The target was a phosphopantetheine-binding protein from Actinomycetes, possibly a single domain of it. Its site was a largely helical surface on which a hydrophobic patch lay beside a cluster of acidic residues.

Target sequence: MLAPVHAITTELIVGLIQAQVPDLGAEIPLSGDTDLWAAGMDSLSSVAVIVAVEEECDVEFPDELLTREVFSSAASIAAAVRSLT

Starting design, a 92-residue minibinder: VLEAFEKVLKKFRKAFYVFKARGNHEMVAIIDESSFNFLRIFRRIRRLMRRAAGPGGPEGRRRARRLMRRRMEEMVERAEAIIEYFERAANQ

Computed backbone of the complex, before any changes:
């Protein structure tokens, strides 16, 4: 449970991705710039990440942001969350 | 409600890997589409949960809780039906 702190950082998003898709980055640790699709994230894993990010950051992504480009890295996800807050 | 949704995704992920390992791209696509449909259902339940915890008086909150529980039951029933379909196809 997060306190009222809402610093939306790339590191926060990396942690959420690793929790939801533990196989992602098993060989090489994920960074904010890692191309998640190239690293093996699939559409099913992306749904789990969407929900984890929405729950943690208290946002709901509009359909326009549920794109391959936005979910290509932890940095791009963090930027999308910031645009909603 | 998040736990119920996570259980559904866990079962979808299990079936996903079976069909992915077999190269059955059609079934993989069906599982992916199903996961997004359940995301939409989960979001509706989440909105009801917020209404059940928010302003609206005791009757409004009770009504939201009843709807939330009904939608959760529907989500589980639909998920069980779809998972059964995936399991039958996997045994083929």
């Amino acid at each position: 449970m997060l306190a009222p702190v809402h610093a939306i950082t790339t590191e926060l998003i990396v942690g959420l991705i690793q929790a939801q898709v533990p196989d992602l980055g098993a060989e090489i640790p994920l960074s904010g710039d890692t191309d998640l699709w190239a690293a093996g994230m699939d559409s099913l894993s992306s749904v789990a990440v969407i929900v984890a990010v929405e729950e943690e950051c208290d946002v709901e992504f509009p359909d326009e942001l549920l794109t391959r480009e936005v979910f290509s890295s932890a940095a791009s996800i963090a930027a999308a969350v910031r645009s909603l807050t | 409600v998040l736990e119920a949704f996570e259980k559904v995704l866990k079962k979808f992920r299990k079936a996903f890997y079976v069909f992915k390992a077999r190269g059955n791209h059609e079934m993989v696509a069906i599982i992916d589409e199903s996961s997004f449909n359940f995301l939409r259902i989960f979001r509706r339940i989440r909105r009801l949960m917020r209404r059940a915890a928010g302003p609206g008086g005791p009757e409004g909150r009770r009504r939201a809780r009843r709807l939330m529980r009904r939608r959760m039951e529907e989500m589980v029933e639909r998920a069980e039906a779809i998972i059964e379909y995936f399991e039958r196809a996997a045994n083929q």

From the binder's first helix, Phe5, Leu9, Phe12, Arg13 and Phe16 covered target Leu44, Val47, Ala48 and Val51. From its second, Phe36, Leu39 and Phe42 met target Val47, Ile50 and Val51, while Arg43, Arg46, Arg47 and Arg50 faced target Glu54, Glu55, Asp58 and Glu60.

All structures and changes in binding were computed, not measured. Each candidate carried swaps in the incumbent, the best binder design up to that point.

## Candidate 1

Swapping leucine 9 to isoleucine, arginine 47 to histidine and glycine 54 to arginine made predicted affinity fall sharply. Leu9 had rested on target Val47 and Ala48, Arg47 had paired with target Glu60, and Gly54 lay in a loop without lasting target contact. Isoleucine branches near the backbone and may have fitted the patch poorly, but no reliable pose emerged to separate the swaps. The starting design remained the incumbent.

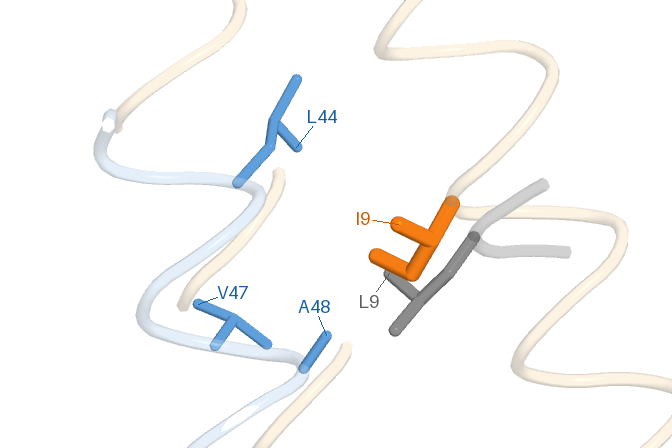
Leucine 9 to isoleucine near target Leu44, Val47 and Ala48, with the old side chain gray, the new one orange and target residues blue. Only one of the repeated predictions is pictured each time, with dashes for its possible hydrogen bonds; only those that persist from model to model count as bonds in the text.

## Candidate 2

Phenylalanine 36 to glutamate, with phenylalanine 42 to tyrosine, was computed to be strongly unfavorable. The original rings had lain against target Val47 and Val51, respectively. The new contacts were uncertain, but burying a carboxylate against a valine was a plausible cost. Neither swap was kept.

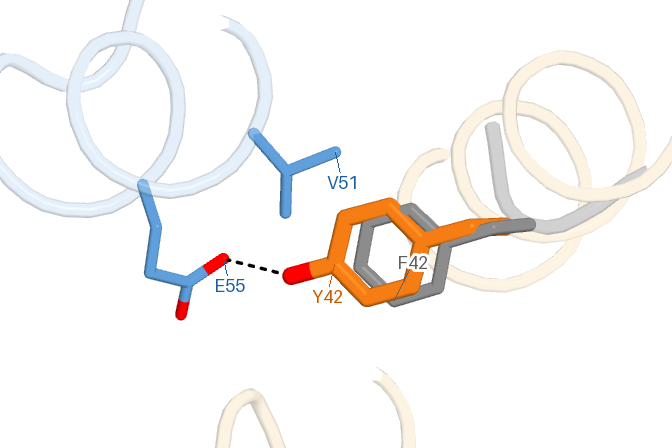
Phenylalanine 42 to tyrosine, with target Val51 and Glu55.

## Candidate 3

A design with arginine 13 to valine, phenylalanine 16 to tyrosine and arginine 46 to glutamine was predicted to bind worse and was set aside. Arg13 and Phe16 had both touched target Leu44, while Arg46 had formed salt bridges with target Glu54, Glu55 and Glu60. Neutral glutamine probably could not replace that attraction, although the binder's placement was unresolved.

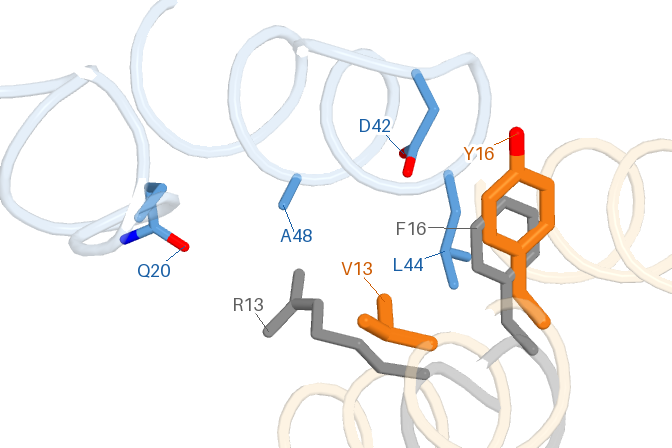
Arginine 13 to valine and phenylalanine 16 to tyrosine, overlaid on the earlier pose, with target Gln20, Asp42, Leu44 and Ala48.

## Candidate 4

With glutamate 6 to phenylalanine, lysine 14 to glutamate and aspartate 32 to serine, predicted affinity rose. Glu6 had made no lasting contact, whereas Phe6 packed against target Gln20, Ala48 and Val51. Ser32 hydrogen-bonded to target Ser43, which Asp32 had only rested against, and position 14 stayed out of the interface. Wider hydrophobic coverage and the new bond could both have contributed. This candidate became the incumbent.

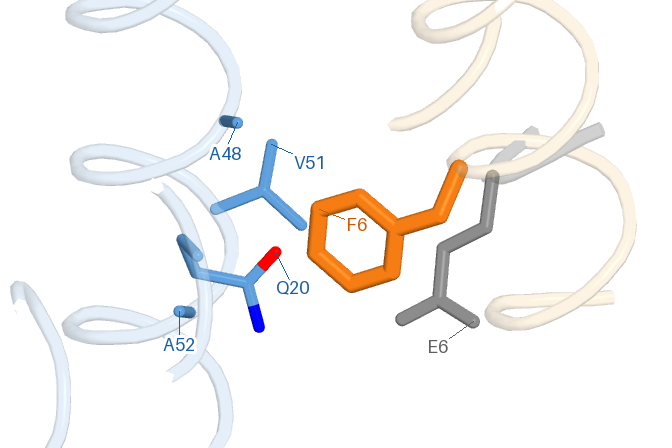
Glutamate 6 to phenylalanine, with target Gln20, Ala48, Val51 and Ala52.

## Candidate 5

Together, phenylalanine 5 to histidine, arginine 13 to methionine and serine 32 to glycine were expected to hurt greatly. Phe5 had covered target Val47 and Val51, Arg13 had grazed the area around target Gln20 and Leu44, and Ser32 had bonded to target Ser43. No dependable pose was found, but a more polar ring and a flexible glycine lacking the hydroxyl were likely liabilities. The incumbent stood.

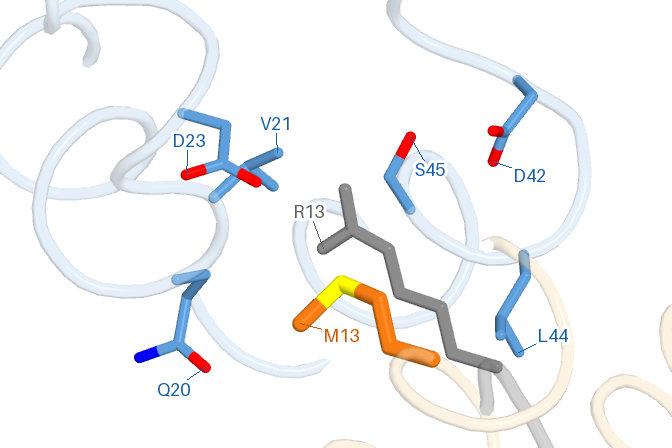
Arginine 13 to methionine, with target residues including Gln20, Leu44 and Ser45.

## Candidate 6

Leucine 9 to proline and arginine 43 to leucine lowered predicted affinity steeply and were discarded. Leu9 had sat on the hydrophobic patch, while Arg43 had paired with target Glu54, leaned on target Glu60 and hydrogen-bonded to the backbone of target Phe61. The complex could not be modelled with confidence. Proline may have distorted the first helix, and leucine offered neither arginine's charge nor its side-chain hydrogen bonding.

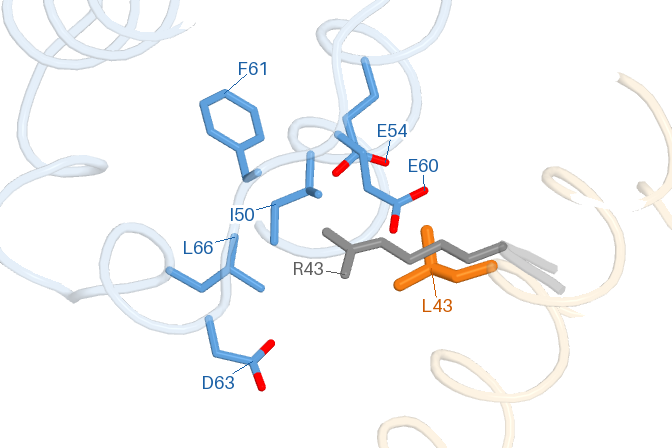
Arginine 43 to leucine, overlaid on the earlier pose, with target residues including Glu54, Glu60 and Phe61.

## Candidate 7

The pairing of arginine 13 to lysine and phenylalanine 36 to leucine was predicted to bind far worse. Lys13 packed against target Leu44 and hydrogen-bonded to target Ser45, both of which arginine had only brushed. Leu36, however, scarcely reached target Val47, where the ring had been seated. The lost packing may have outweighed the new contacts, and the incumbent was retained.

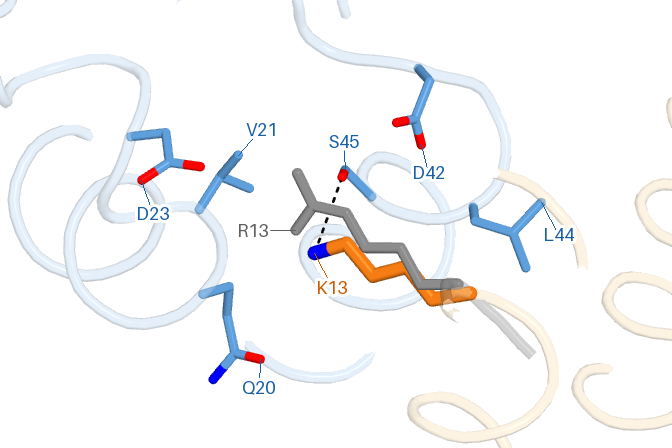
Arginine 13 to lysine, with target residues including Gln20, Leu44 and Ser45.

## Candidate 8

Changing leucine 9 to phenylalanine, arginine 46 to histidine and arginine 47 to lysine was computed to be highly unfavorable. No trustworthy pose resulted. A ring may have crowded target Val47 and Ala48, where Leu9 had fitted, and a shorter, mostly neutral histidine was unlikely to preserve the salt bridges of Arg46. Lysine retained the charge that had faced target Glu60. All three swaps were dropped.

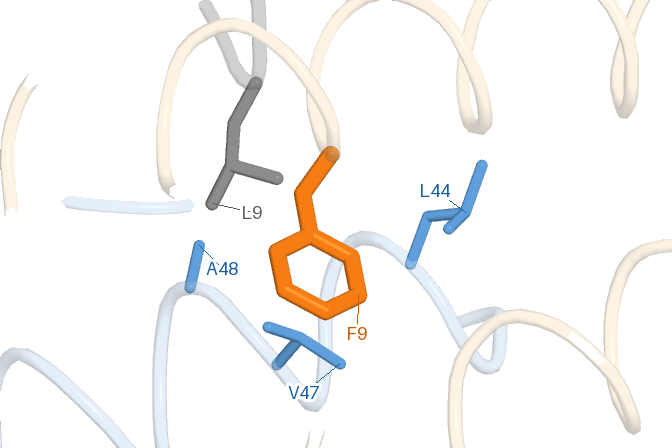
Leucine 9 to phenylalanine, with target Leu44, Val47 and Ala48.

## Candidate 9

After leucine 2 to lysine and arginine 46 to alanine, predicted affinity fell. Leu2 had touched target Glu55 and Arg46 had engaged the acidic cluster, but neither replacement held a steady contact. The binder also shifted: Phe6 and Leu9 gained target Leu44, and the Leu9 backbone bonded to target Ser43, while Phe5 left target Val51 and Phe6 left target Gln20 and Ala48. One or both original residues may therefore have steadied the pose. The incumbent was unchanged.

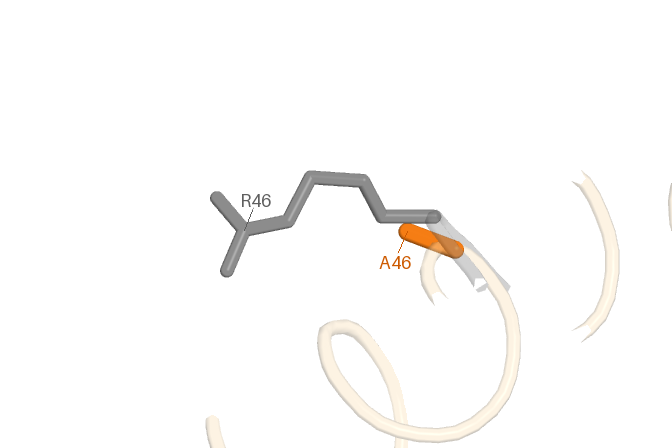
Arginine 46 to alanine, with the earlier binder overlaid on the candidate's pose and no target residue near enough to draw.

## Candidate 10

Leucine 9 to isoleucine, phenylalanine 36 to tryptophan and arginine 46 to asparagine were jointly expected to hurt severely and were not adopted. Leu9 and Phe36 had shared target Val47, so reshaping both may have spoiled that fit, while asparagine removed a charge from beside the target's glutamates. Without a credible pose, these effects could not be distinguished.

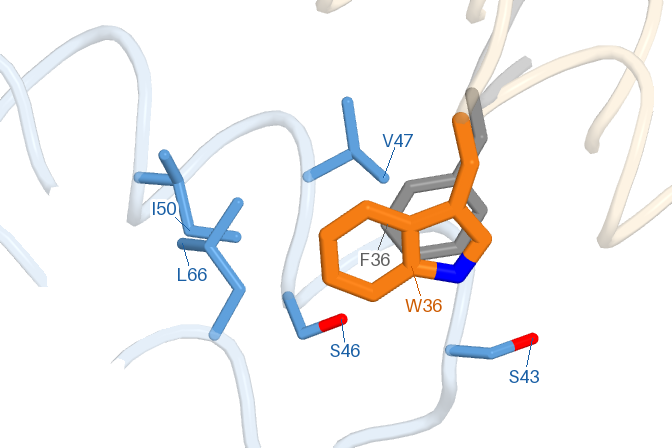
Phenylalanine 36 to tryptophan, with target Ser43, Ser46, Val47, Ile50 and Leu66.

## Candidate 11

The candidate bearing leucine 2 to lysine, phenylalanine 36 to glutamate and arginine 43 to leucine was predicted to bind much worse. Its placement was uncertain, but the chemistry suggested a double mismatch: a charge where Phe36 had met nonpolar target Val47, and a hydrocarbon where Arg43 had met charged target Glu54. The incumbent stayed.

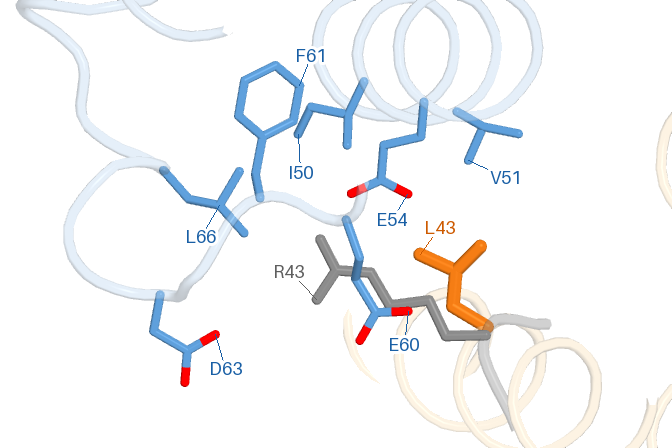
Arginine 43 to leucine, superposed on the earlier pose, with target residues including Val51, Glu54, Glu60 and Phe61.

## Candidate 12

With only leucine 2 to lysine and arginine 43 to leucine, predicted affinity again fell far below the incumbent's. Keeping Phe36 was not enough to give a reliable pose. Disturbing the contacts of Leu2 with target Glu55, of Arg43 with target Glu54 and Phe61, or both, apparently sufficed. The pair was rejected.

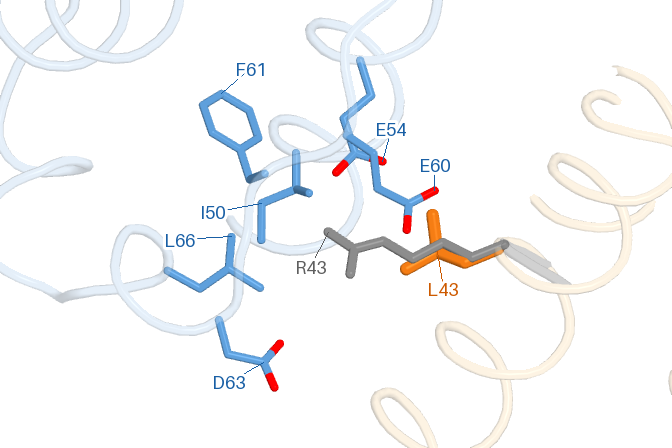
Arginine 43 to leucine, placed on the earlier pose, with target residues including Ile50, Glu54, Glu60 and Phe61.

## Candidate 13

Phenylalanine 5 to arginine, combined with leucine 9 to histidine, was computed to be very unfavorable and was not carried forward. The old side chains had covered target Val47, Ala48 and Val51. The new contacts were undefined, but this nonpolar patch probably offered little to repay stripping water from charged or polar groups.

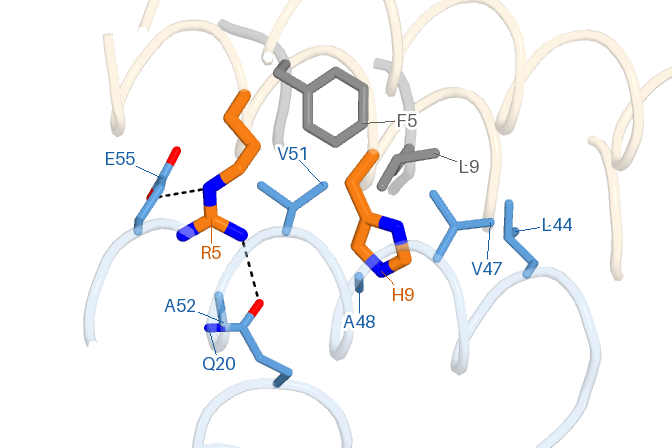
Phenylalanine 5 to arginine and leucine 9 to histidine, with target residues including Val47, Ala48 and Val51.

## Candidate 14

Swapping phenylalanine 42 to tyrosine and arginine 47 to histidine gave a design predicted to bind better, which became the incumbent. Tyr42 kept the packing against target Val51 and also reached target Glu55, forming a hydrogen bond. His47 gave up the salt bridge to target Glu60, but binder Arg43 gained one there. Tyrosine plausibly suited the border between nonpolar and acidic surfaces. These swaps had appeared separately in candidates 1 and 2, suggesting that their companions drove those losses, although the background had since changed.

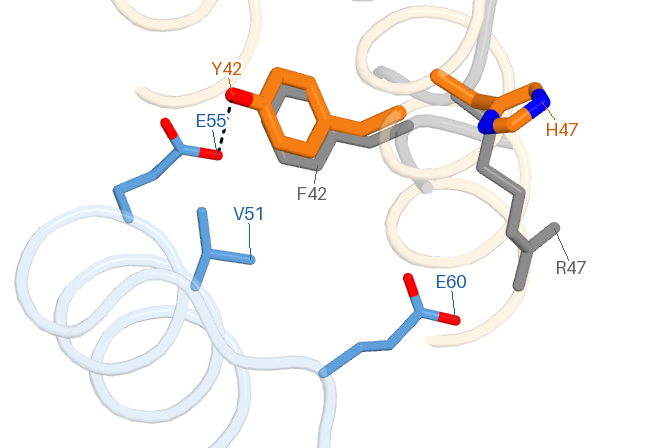
Phenylalanine 42 to tyrosine and arginine 47 to histidine, with target Val51, Glu55 and Glu60.

## Candidate 15

Alanine 4 to leucine, together with serine 35 to alanine, was expected to help, and both entered the incumbent. Position 4 had no lasting target contact in either form, and position 35 lay against target Leu44 in both, so the contacts did not explain the gain. Alanine may have favored the helix or better matched its nonpolar neighbor.

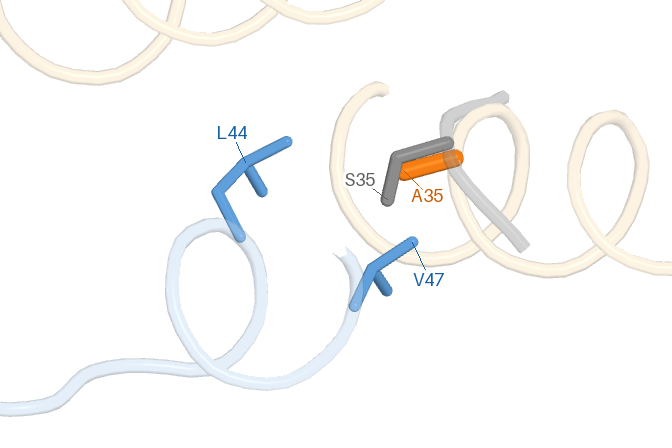
Serine 35 to alanine, with target Leu44 and Val47.

## Candidate 16

Arginine 43 to leucine and arginine 78 to leucine caused a large fall in predicted affinity, and neither was kept. No convincing pose remained. Arg78, in the third helix, had made no steady target contact, so the likelier cause was loss of the Arg43 links to target Glu54 and the backbone of target Phe61.

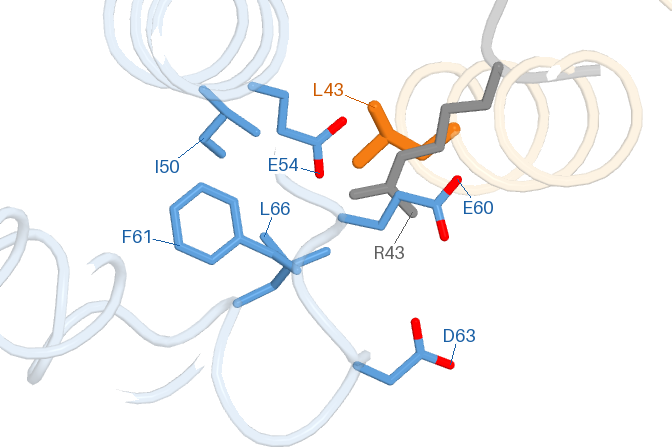
Arginine 43 to leucine, with target residues including Glu54, Glu60 and Phe61.

## The final design and what the predictions favored

Candidate 15 was the best overall and was predicted to bind far better than the start, with a confidently modelled interface. It carried Leu4, Phe6, Glu14, Ser32, Ala35, Tyr42 and His47.

Final sequence: VLELFFKVLKKFREAFYVFKARGNHEMVAIISESAFNFLRIYRRIRHLMRRAAGPGGPEGRRRARRLMRRRMEEMVERAEAIIEYFERAANQ

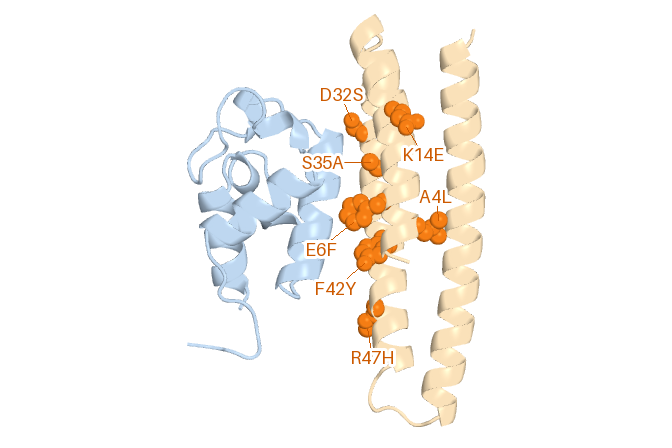
The whole final complex, with the target pale blue, the binder pale orange and side chains that differ from the start as orange spheres.

The predictions favored nonpolar coverage of target Leu44, Val47, Ala48, Ile50 and Val51, supplied by aromatic rings at binder positions 5, 6, 16 and 36, leucines at 9 and 39, and alanine at 35. At the rim they favored hydrogen bonds, from binder Ser32 to target Ser43 and binder Tyr42 to target Glu55. In the final model, binder Arg13 and Tyr17 also bonded to the target's Gln20 backbone and Asp42, respectively. The acidic cluster was best met by arginines at binder positions 43 and 46, alongside the untested Arg50, whereas Arg47 appeared replaceable.

Because every candidate combined swaps, these preferences by position were inferences. The predictions argued against charged or polar side chains at binder positions 5, 9 and 36, against changing the size or shape of Leu9 and Phe36, against proline or glycine in the contacting helices, and against removing the positive charge at positions 43 and 46.